The starting design was a 70-residue helical minibinder that lay with its first two helices against a bacterial HIT family protein.

Target sequence: MPSIFTRIIRGEIPSHRVAESEAFLAFLDIRPIRPGHTLVVPKMEVDQFFRLDDGILADIMRFAKPIALAIQEVTGAERVGAAVAGFDVPHAHLHLIPADSMRDLDFSRQAAASPEELAAMAAEIREVLGR

Starting binder sequence: DEMSDEEAERMIESFEELMDDAIERDDEETFFFFIDYLLYFGEAYFSEEVLAEALRIISRFLRRFRRRRR

Co-folded model of the target and the binder:
Amino acid sequence: MPSIFTRIIRGEIPSHRVAESEAFLAFLDIRPIRPGHTLVVPKMEVDQFFRLDDGILADIMRFAKPIALAIQEVTGAERVGAAVAGFDVPHAHLHLIPADSMRDLDFSRQAAASPEELAAMAAEIREVLGR
Amino acid sequence: DEMSDEEAERMIESFEELMDDAIERDDEETFFFFIDYLLYFGEAYFSEEVLAEALRIISRFLRRFRRRRR
Repeated sequence: MPSIFTRIIRGEIPSHRVAESEAFLAFLDIRPIRPGHTLVVPKMEVDQFFRLDDGILADIMRFAKPIALAIQEVTGAERVGAAVAGFDVPHAHLHLIPADSMRDLDFSRQAAASPEELAAMAAEIREVLGR
Repeated sequence: DEMSDEEAERMIESFEELMDDAIERDDEETFFFFIDYLLYFGEAYFSEEVLAEALRIISRFLRRFRRRRR
């Protein structure tokens, strides 16, 4: 059965989308460590990130790069951290997290954010990407 | 930001499938993630009536999850 991310890709479940290509979708995490925390997801449904086809694995970082730079610009963060884990959804995904310290990469600090805040954040990131 | 009751009901059905699968696999982390996701958008987009339905469904799944783990 399709994962929640495949259903999001298909538009069956809503998300705060920031970027899309033929092979990938990026949208905000609704339980961010900090606002701007973004998930980059291959459209091919594979459970574990490092079991992705080599071509997809190589291409995901090229897709993620402009998104990470847009996140940094919008949030003013000193860096954008990247992480792969995948304990919550059996569909490979890359986390991009605006970070000023290692505390911003601590997943125990995830918290719910308001839909209005995240919709506005997604719109700002899309604006930067569309320049 | 406007979701018809019909669209909302289809979303609920989708999450029932996802939660059922997570319970069958005994995947606690994934199960609670699905509840959080459904409520996040449900509270934003569902009518009061459909949201109440979603909450009743979540309650039934929570009871199933607790029974299965005991």

Helix 1 ran along the target's N-terminal region, with binder S14 and E17 making polar contacts to target R7. Helix 2 laid a row of aromatic side chains across target I4, I13, P14, H16 and I30. All structures and shifts in binding described here were computed from modelled interfaces, not measured.

The first step, M11F with S14T in helix 1, was predicted to weaken binding greatly. Binder M11 had rested on target P14, and S14 had hydrogen-bonded to target R7. The altered binder could not be placed reliably, so its contacts offered no explanation, and the starting design remained the baseline.

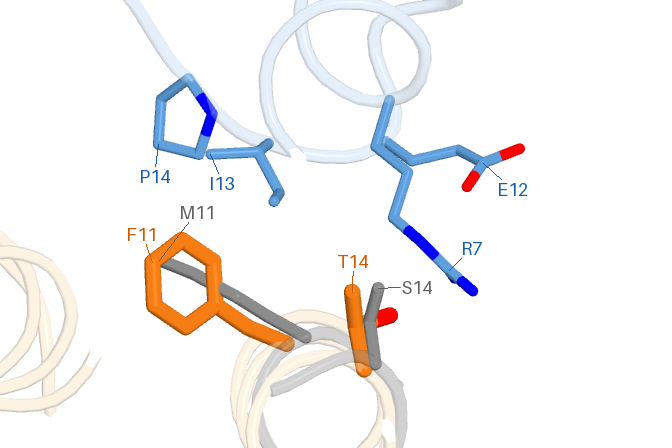
M11F and S14T are shown with target R7, E12, I13 and P14, with old side chains in gray, new ones in orange and target residues in blue. Here and below, any dashes link polar atoms that lie close in one sampled model; some don't hold up in repeat predictions, and the text doesn't count them.

F41W, in helix 2, was predicted to strengthen binding and became the baseline. The phenylalanine had touched target P14, S15, H16 and I30; the tryptophan kept the first three. Binder Y37 lost its hydrogen bond to the backbone of target P14, and binder Y45 left that proline too. The broader indole may cover this loop better, though the contacts alone did not explain the gain.

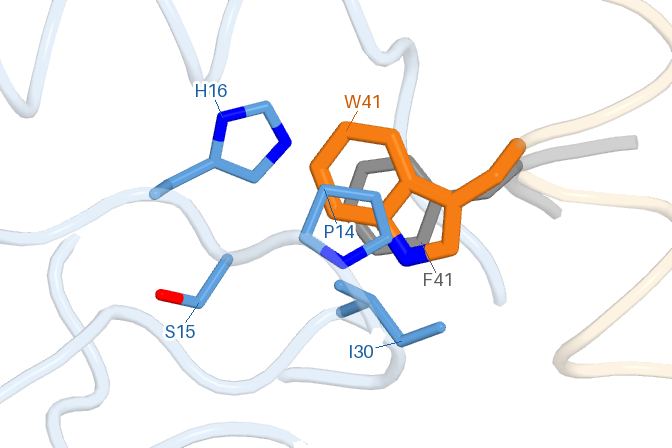
F41W is shown with target P14, S15, H16 and I30.

Pairing L18D in helix 1 with Y37F in helix 2 brought a large predicted loss. The leucine had packed against target I4 and R7. The aspartate left I4 and formed a salt bridge with R7, while binder E17 lost its own bridge to that arginine. The phenylalanine kept the tyrosine's hydrophobic partners and added target I8. Putting a charge beside a nonpolar patch seems the likelier cause, but the changes were not separated.

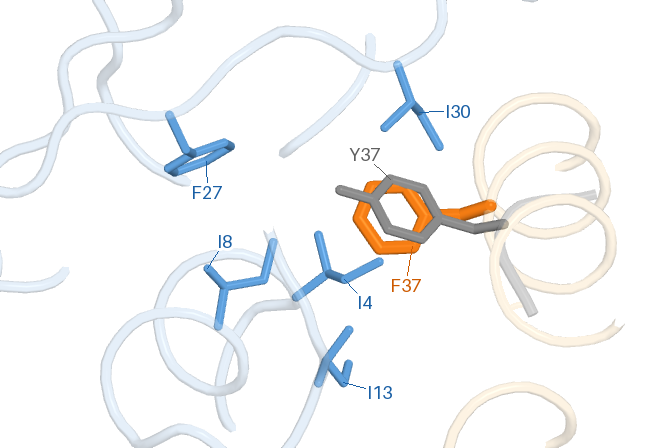
Y37F appears among target I4, I8, I13, F27 and I30.

With S14I, the design was predicted to bind more weakly. In the baseline, this helix 1 serine hydrogen-bonded to both target R7 and E12. Isoleucine could only lean against them, and binder L18 lost contact with R7. New contacts along helix 2 did not compensate, suggesting that these charged residues prefer a small polar neighbour.

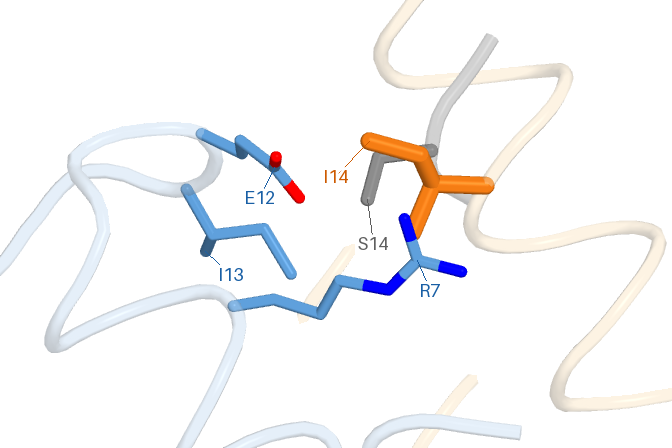
S14I is drawn beside target R7, E12 and I13.

A44Q, near the end of helix 2, left predicted binding essentially unchanged and was not kept. Alanine and glutamine both sat against target P115. Binder W41 gained a hydrogen bond to the backbone of target P14, and binder Y45 returned to that proline, without evident benefit.

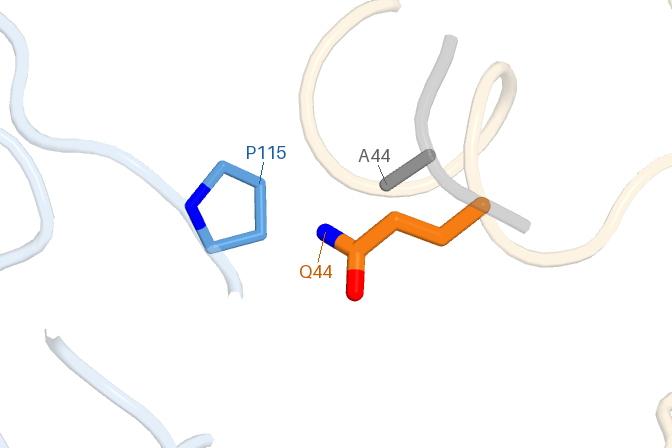
A44Q is shown next to target P115.

M11F on its own was predicted to weaken binding. The ring kept the methionine's contact with target P14 and also reached I13, but binder F15, a turn along helix 1, came away from target I4. A rigid ring may crowd its neighbours where a flexible methionine can adapt.

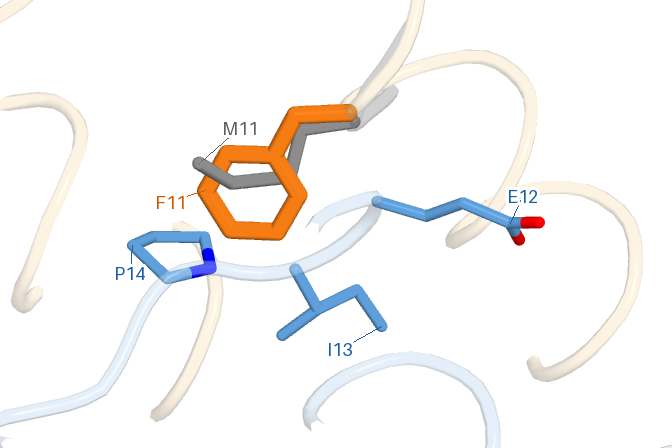
M11F appears with target E12, I13 and P14.

The next step combined F15L in helix 1 with Y37V in helix 2, for a predicted gain. Both aromatics had touched target I4 and I13, with the tyrosine also reaching I30. Now the leucine took I13 and the valine took I4, and binder S14 gained a backbone hydrogen bond with target R7. Smaller side chains may have let helix 1 settle more snugly, though this step could not apportion the credit. Both joined F41W in the baseline.

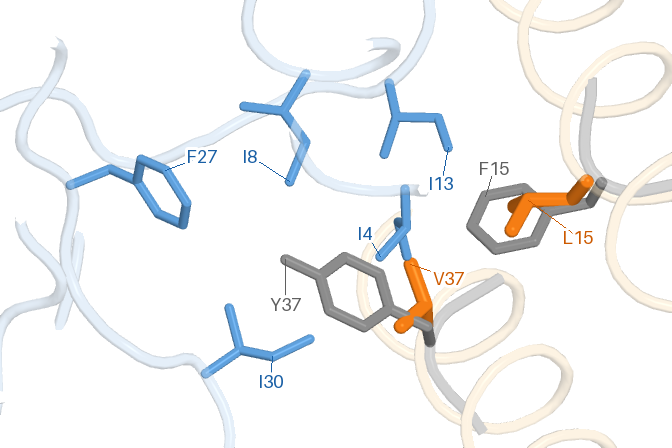
Y37V and F15L are shown with target I4, I8, I13, F27 and I30.

M3F, in the binder's N-terminal loop, together with the reversal V37Y, gave a predicted loss. Phenylalanine lay on target P14 just as methionine had. The tyrosine spread from the valine's partner, target I4, to I13 and I30, so reaching more of the target did not in itself make a better design.

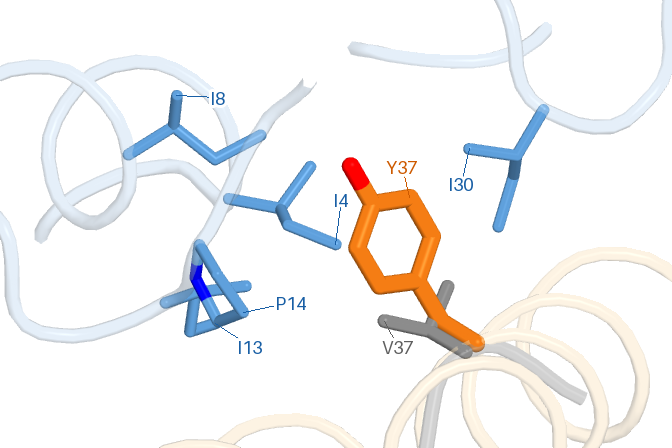
V37Y is drawn with target I4, I8, I13, P14 and I30.

E29D and T30S, early in helix 2, made no appreciable difference to predicted binding, and the baseline stood. Neither acid at binder position 29 held a lasting contact, and threonine and serine alike only grazed target D88. This edge of the interface appeared tolerant of conservative changes.

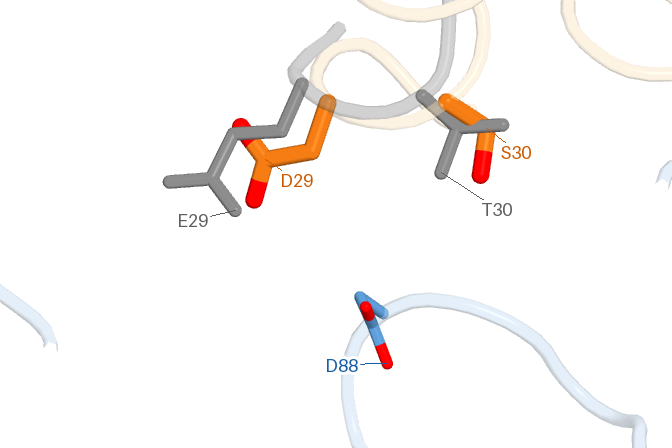
T30S and E29D are shown with target D88.

S14I, tried now with binder L15 and V37 in place, was predicted to weaken binding sharply. The serine's hydrogen bonds to target R7 and E12, including the backbone bond with R7, gave way to simple packing, and binder L18 again lost R7. The penalty exceeded that on the earlier baseline, perhaps because there was a fuller network to break.

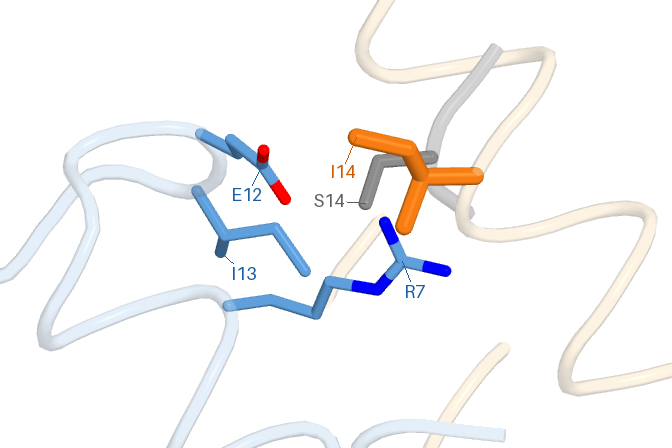
S14I appears alongside target R7, E12 and I13.

After L62R in helix 3, predicted binding was about the same, and the change was set aside. Neither side chain engaged the target in any sustained way, which probably explains why even a new charge mattered so little.

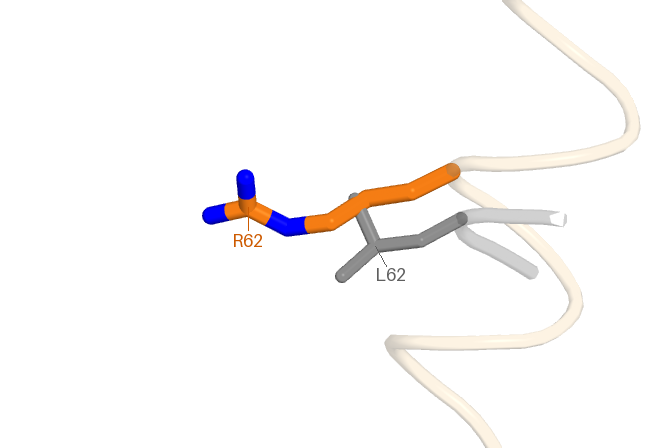
L62R is shown with no target residue near enough to draw.

A design carrying T30S and V37Y was predicted to bind more weakly. Binder position 30 still only brushed target D88, while the tyrosine extended beyond target I4 to I8, I13 and I30. Since T30S had been tolerated in an earlier pair, suspicion fell on the bulkier ring.

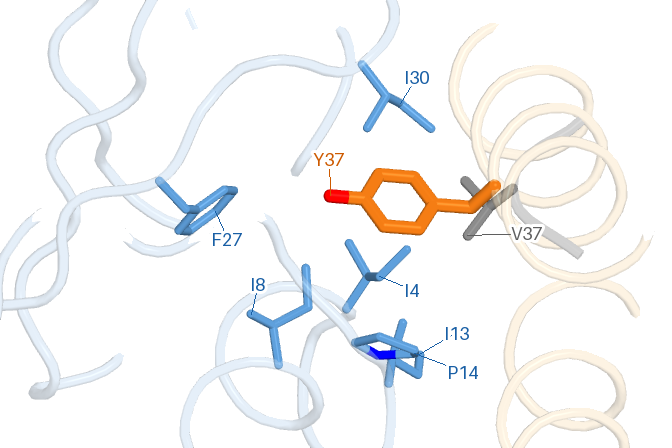
V37Y is shown amid target I4, I8, I13, P14, F27 and I30.

Combining E29D with V37Y also produced a predicted loss. Binder position 29 stayed without a stable partner, and the tyrosine again added target I8, I13 and I30 to the valine's I4. The same result with different companions suggested that, with leucine at binder position 15, this hydrophobic patch suits valine better than tyrosine.

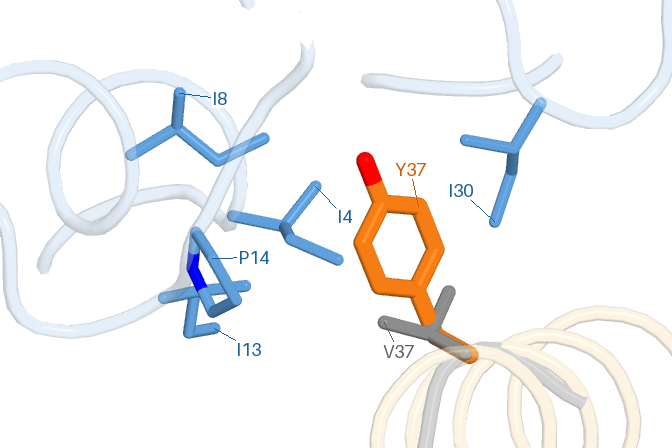
V37Y appears with target I4, I8, I13, P14 and I30.

S14I and V37Y together were predicted to weaken binding severely. The isoleucine packed against target R7 and E12 in place of the serine's hydrogen bonds, and the tyrosine took up its wider hydrophobic footprint. Binder E29 reached target F87 and binder F33 reached target F5, but these additions apparently could not replace the polar network.

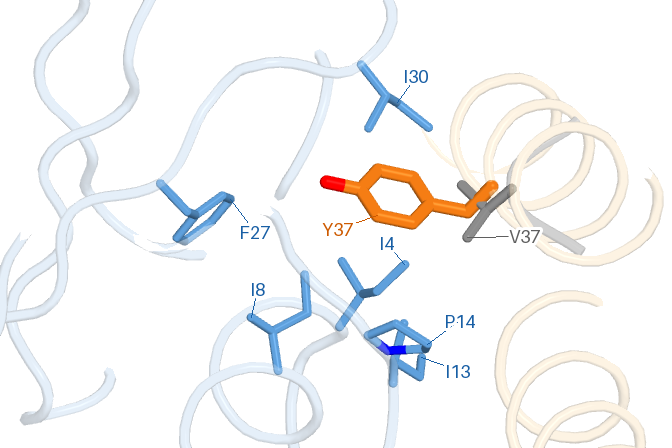
V37Y is drawn among target I4, I8, I13, P14, F27 and I30.

The step joining S14I to M19L, both in helix 1, led to a predicted loss. Once more the hydrogen bonds to target R7 and E12 disappeared, along with binder L18's contact with R7. The loss was milder than with S14I alone on this baseline, so M19L may have softened it. Any such effect was presumably indirect, since neither residue at binder position 19 kept contact with the target.

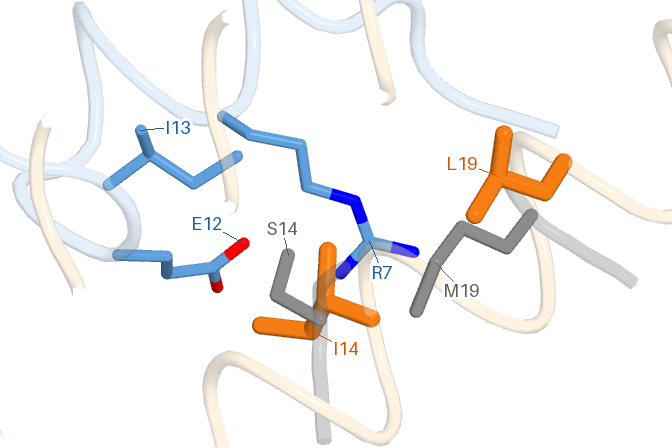
S14I and M19L are shown with target R7, E12 and I13.

With M3S and E17S, the binder was predicted to bind more weakly. Serine at position 3 gave up the methionine's packing against target P14. At position 17, a hydrogen bond replaced the salt bridge to target R7. Either the lost nonpolar cover or the lost charge pairing could have been responsible.

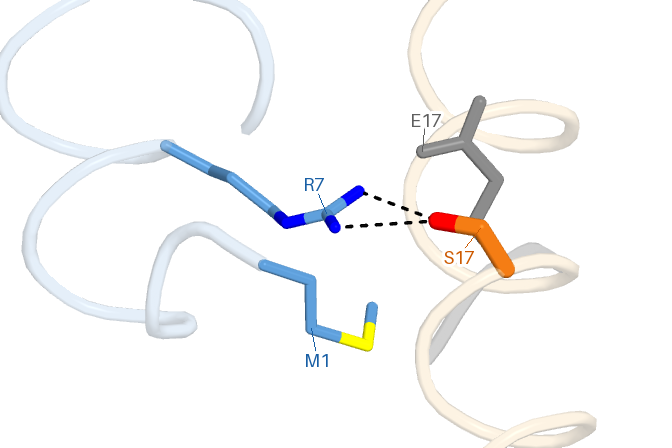
E17S appears beside target M1 and R7.

D27R, in the loop between the binder's first two helices, was predicted to weaken binding. The aspartate had no regular partner on the target, and the arginine only skimmed target P90. Helix 2 picked up contacts with target R31, D88 and V89, while binder S14 lost its hydrogen bond to target E12. The binder may have shifted toward helix 2 at the expense of helix 1.

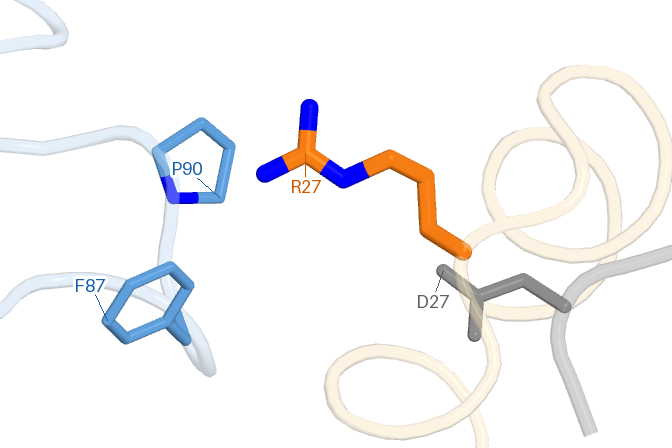
D27R is drawn with target F87 and P90.

E17M with L18I, neighbours in helix 1, gave a large predicted loss. Methionine could not form the glutamate's salt bridge and made only glancing contact with target M1 and R7. Isoleucine kept target I4 but lost R7, and binder S14 lost its backbone hydrogen bond with that arginine. The loosened hold on R7 probably explains the result, although neither change was tested alone.

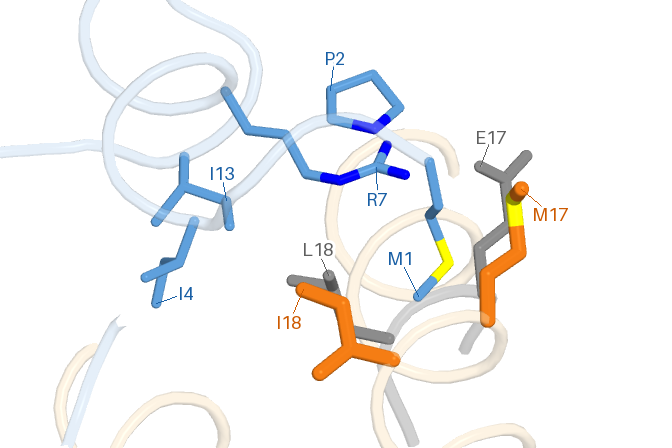
L18I and E17M are shown with target M1, P2, I4, R7 and I13.

The best design overall carried F15L, Y37V and F41W. It was predicted to bind far more tightly than the starting design, and its interface was modelled with confidence.

Final binder sequence: DEMSDEEAERMIESLEELMDDAIERDDEETFFFFIDVLLYWGEAYFSEEVLAEALRIISRFLRRFRRRRR

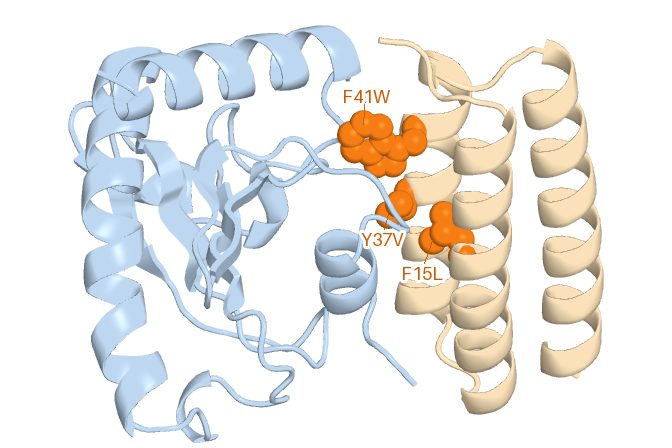
The whole final complex is shown with the target in pale blue, the binder in pale orange and the side chains that differ from the start as orange spheres.

Against this target, the predictions favored a binder that surrounds target R7. That meant a small hydrogen-bonding serine at binder position 14, which also reached target E12, a glutamate at 17 for the salt bridge, and a leucine at 18 spanning target I4 and R7. Over target I4 and I13, they favored the modest aliphatic pair of binder L15 and V37, with binder F33 and F34 also covering I4. Along target P14 to H16, they preferred a broad tryptophan at binder position 41 and a flexible methionine at 11. Binder M3 on target P14, A44 on target P115, and the never-varied Y40 on target H16, I30 and P115 lined the same side.

The predictions argued against a branched hydrophobe at binder position 14, a phenylalanine at 11, a return to tyrosine at 37, an arginine at 27, and combinations that removed the acid at 17 or the leucine at 18. Extra contacts at the margins generally counted for less than a close hydrophobic fit and an intact polar network around target R7.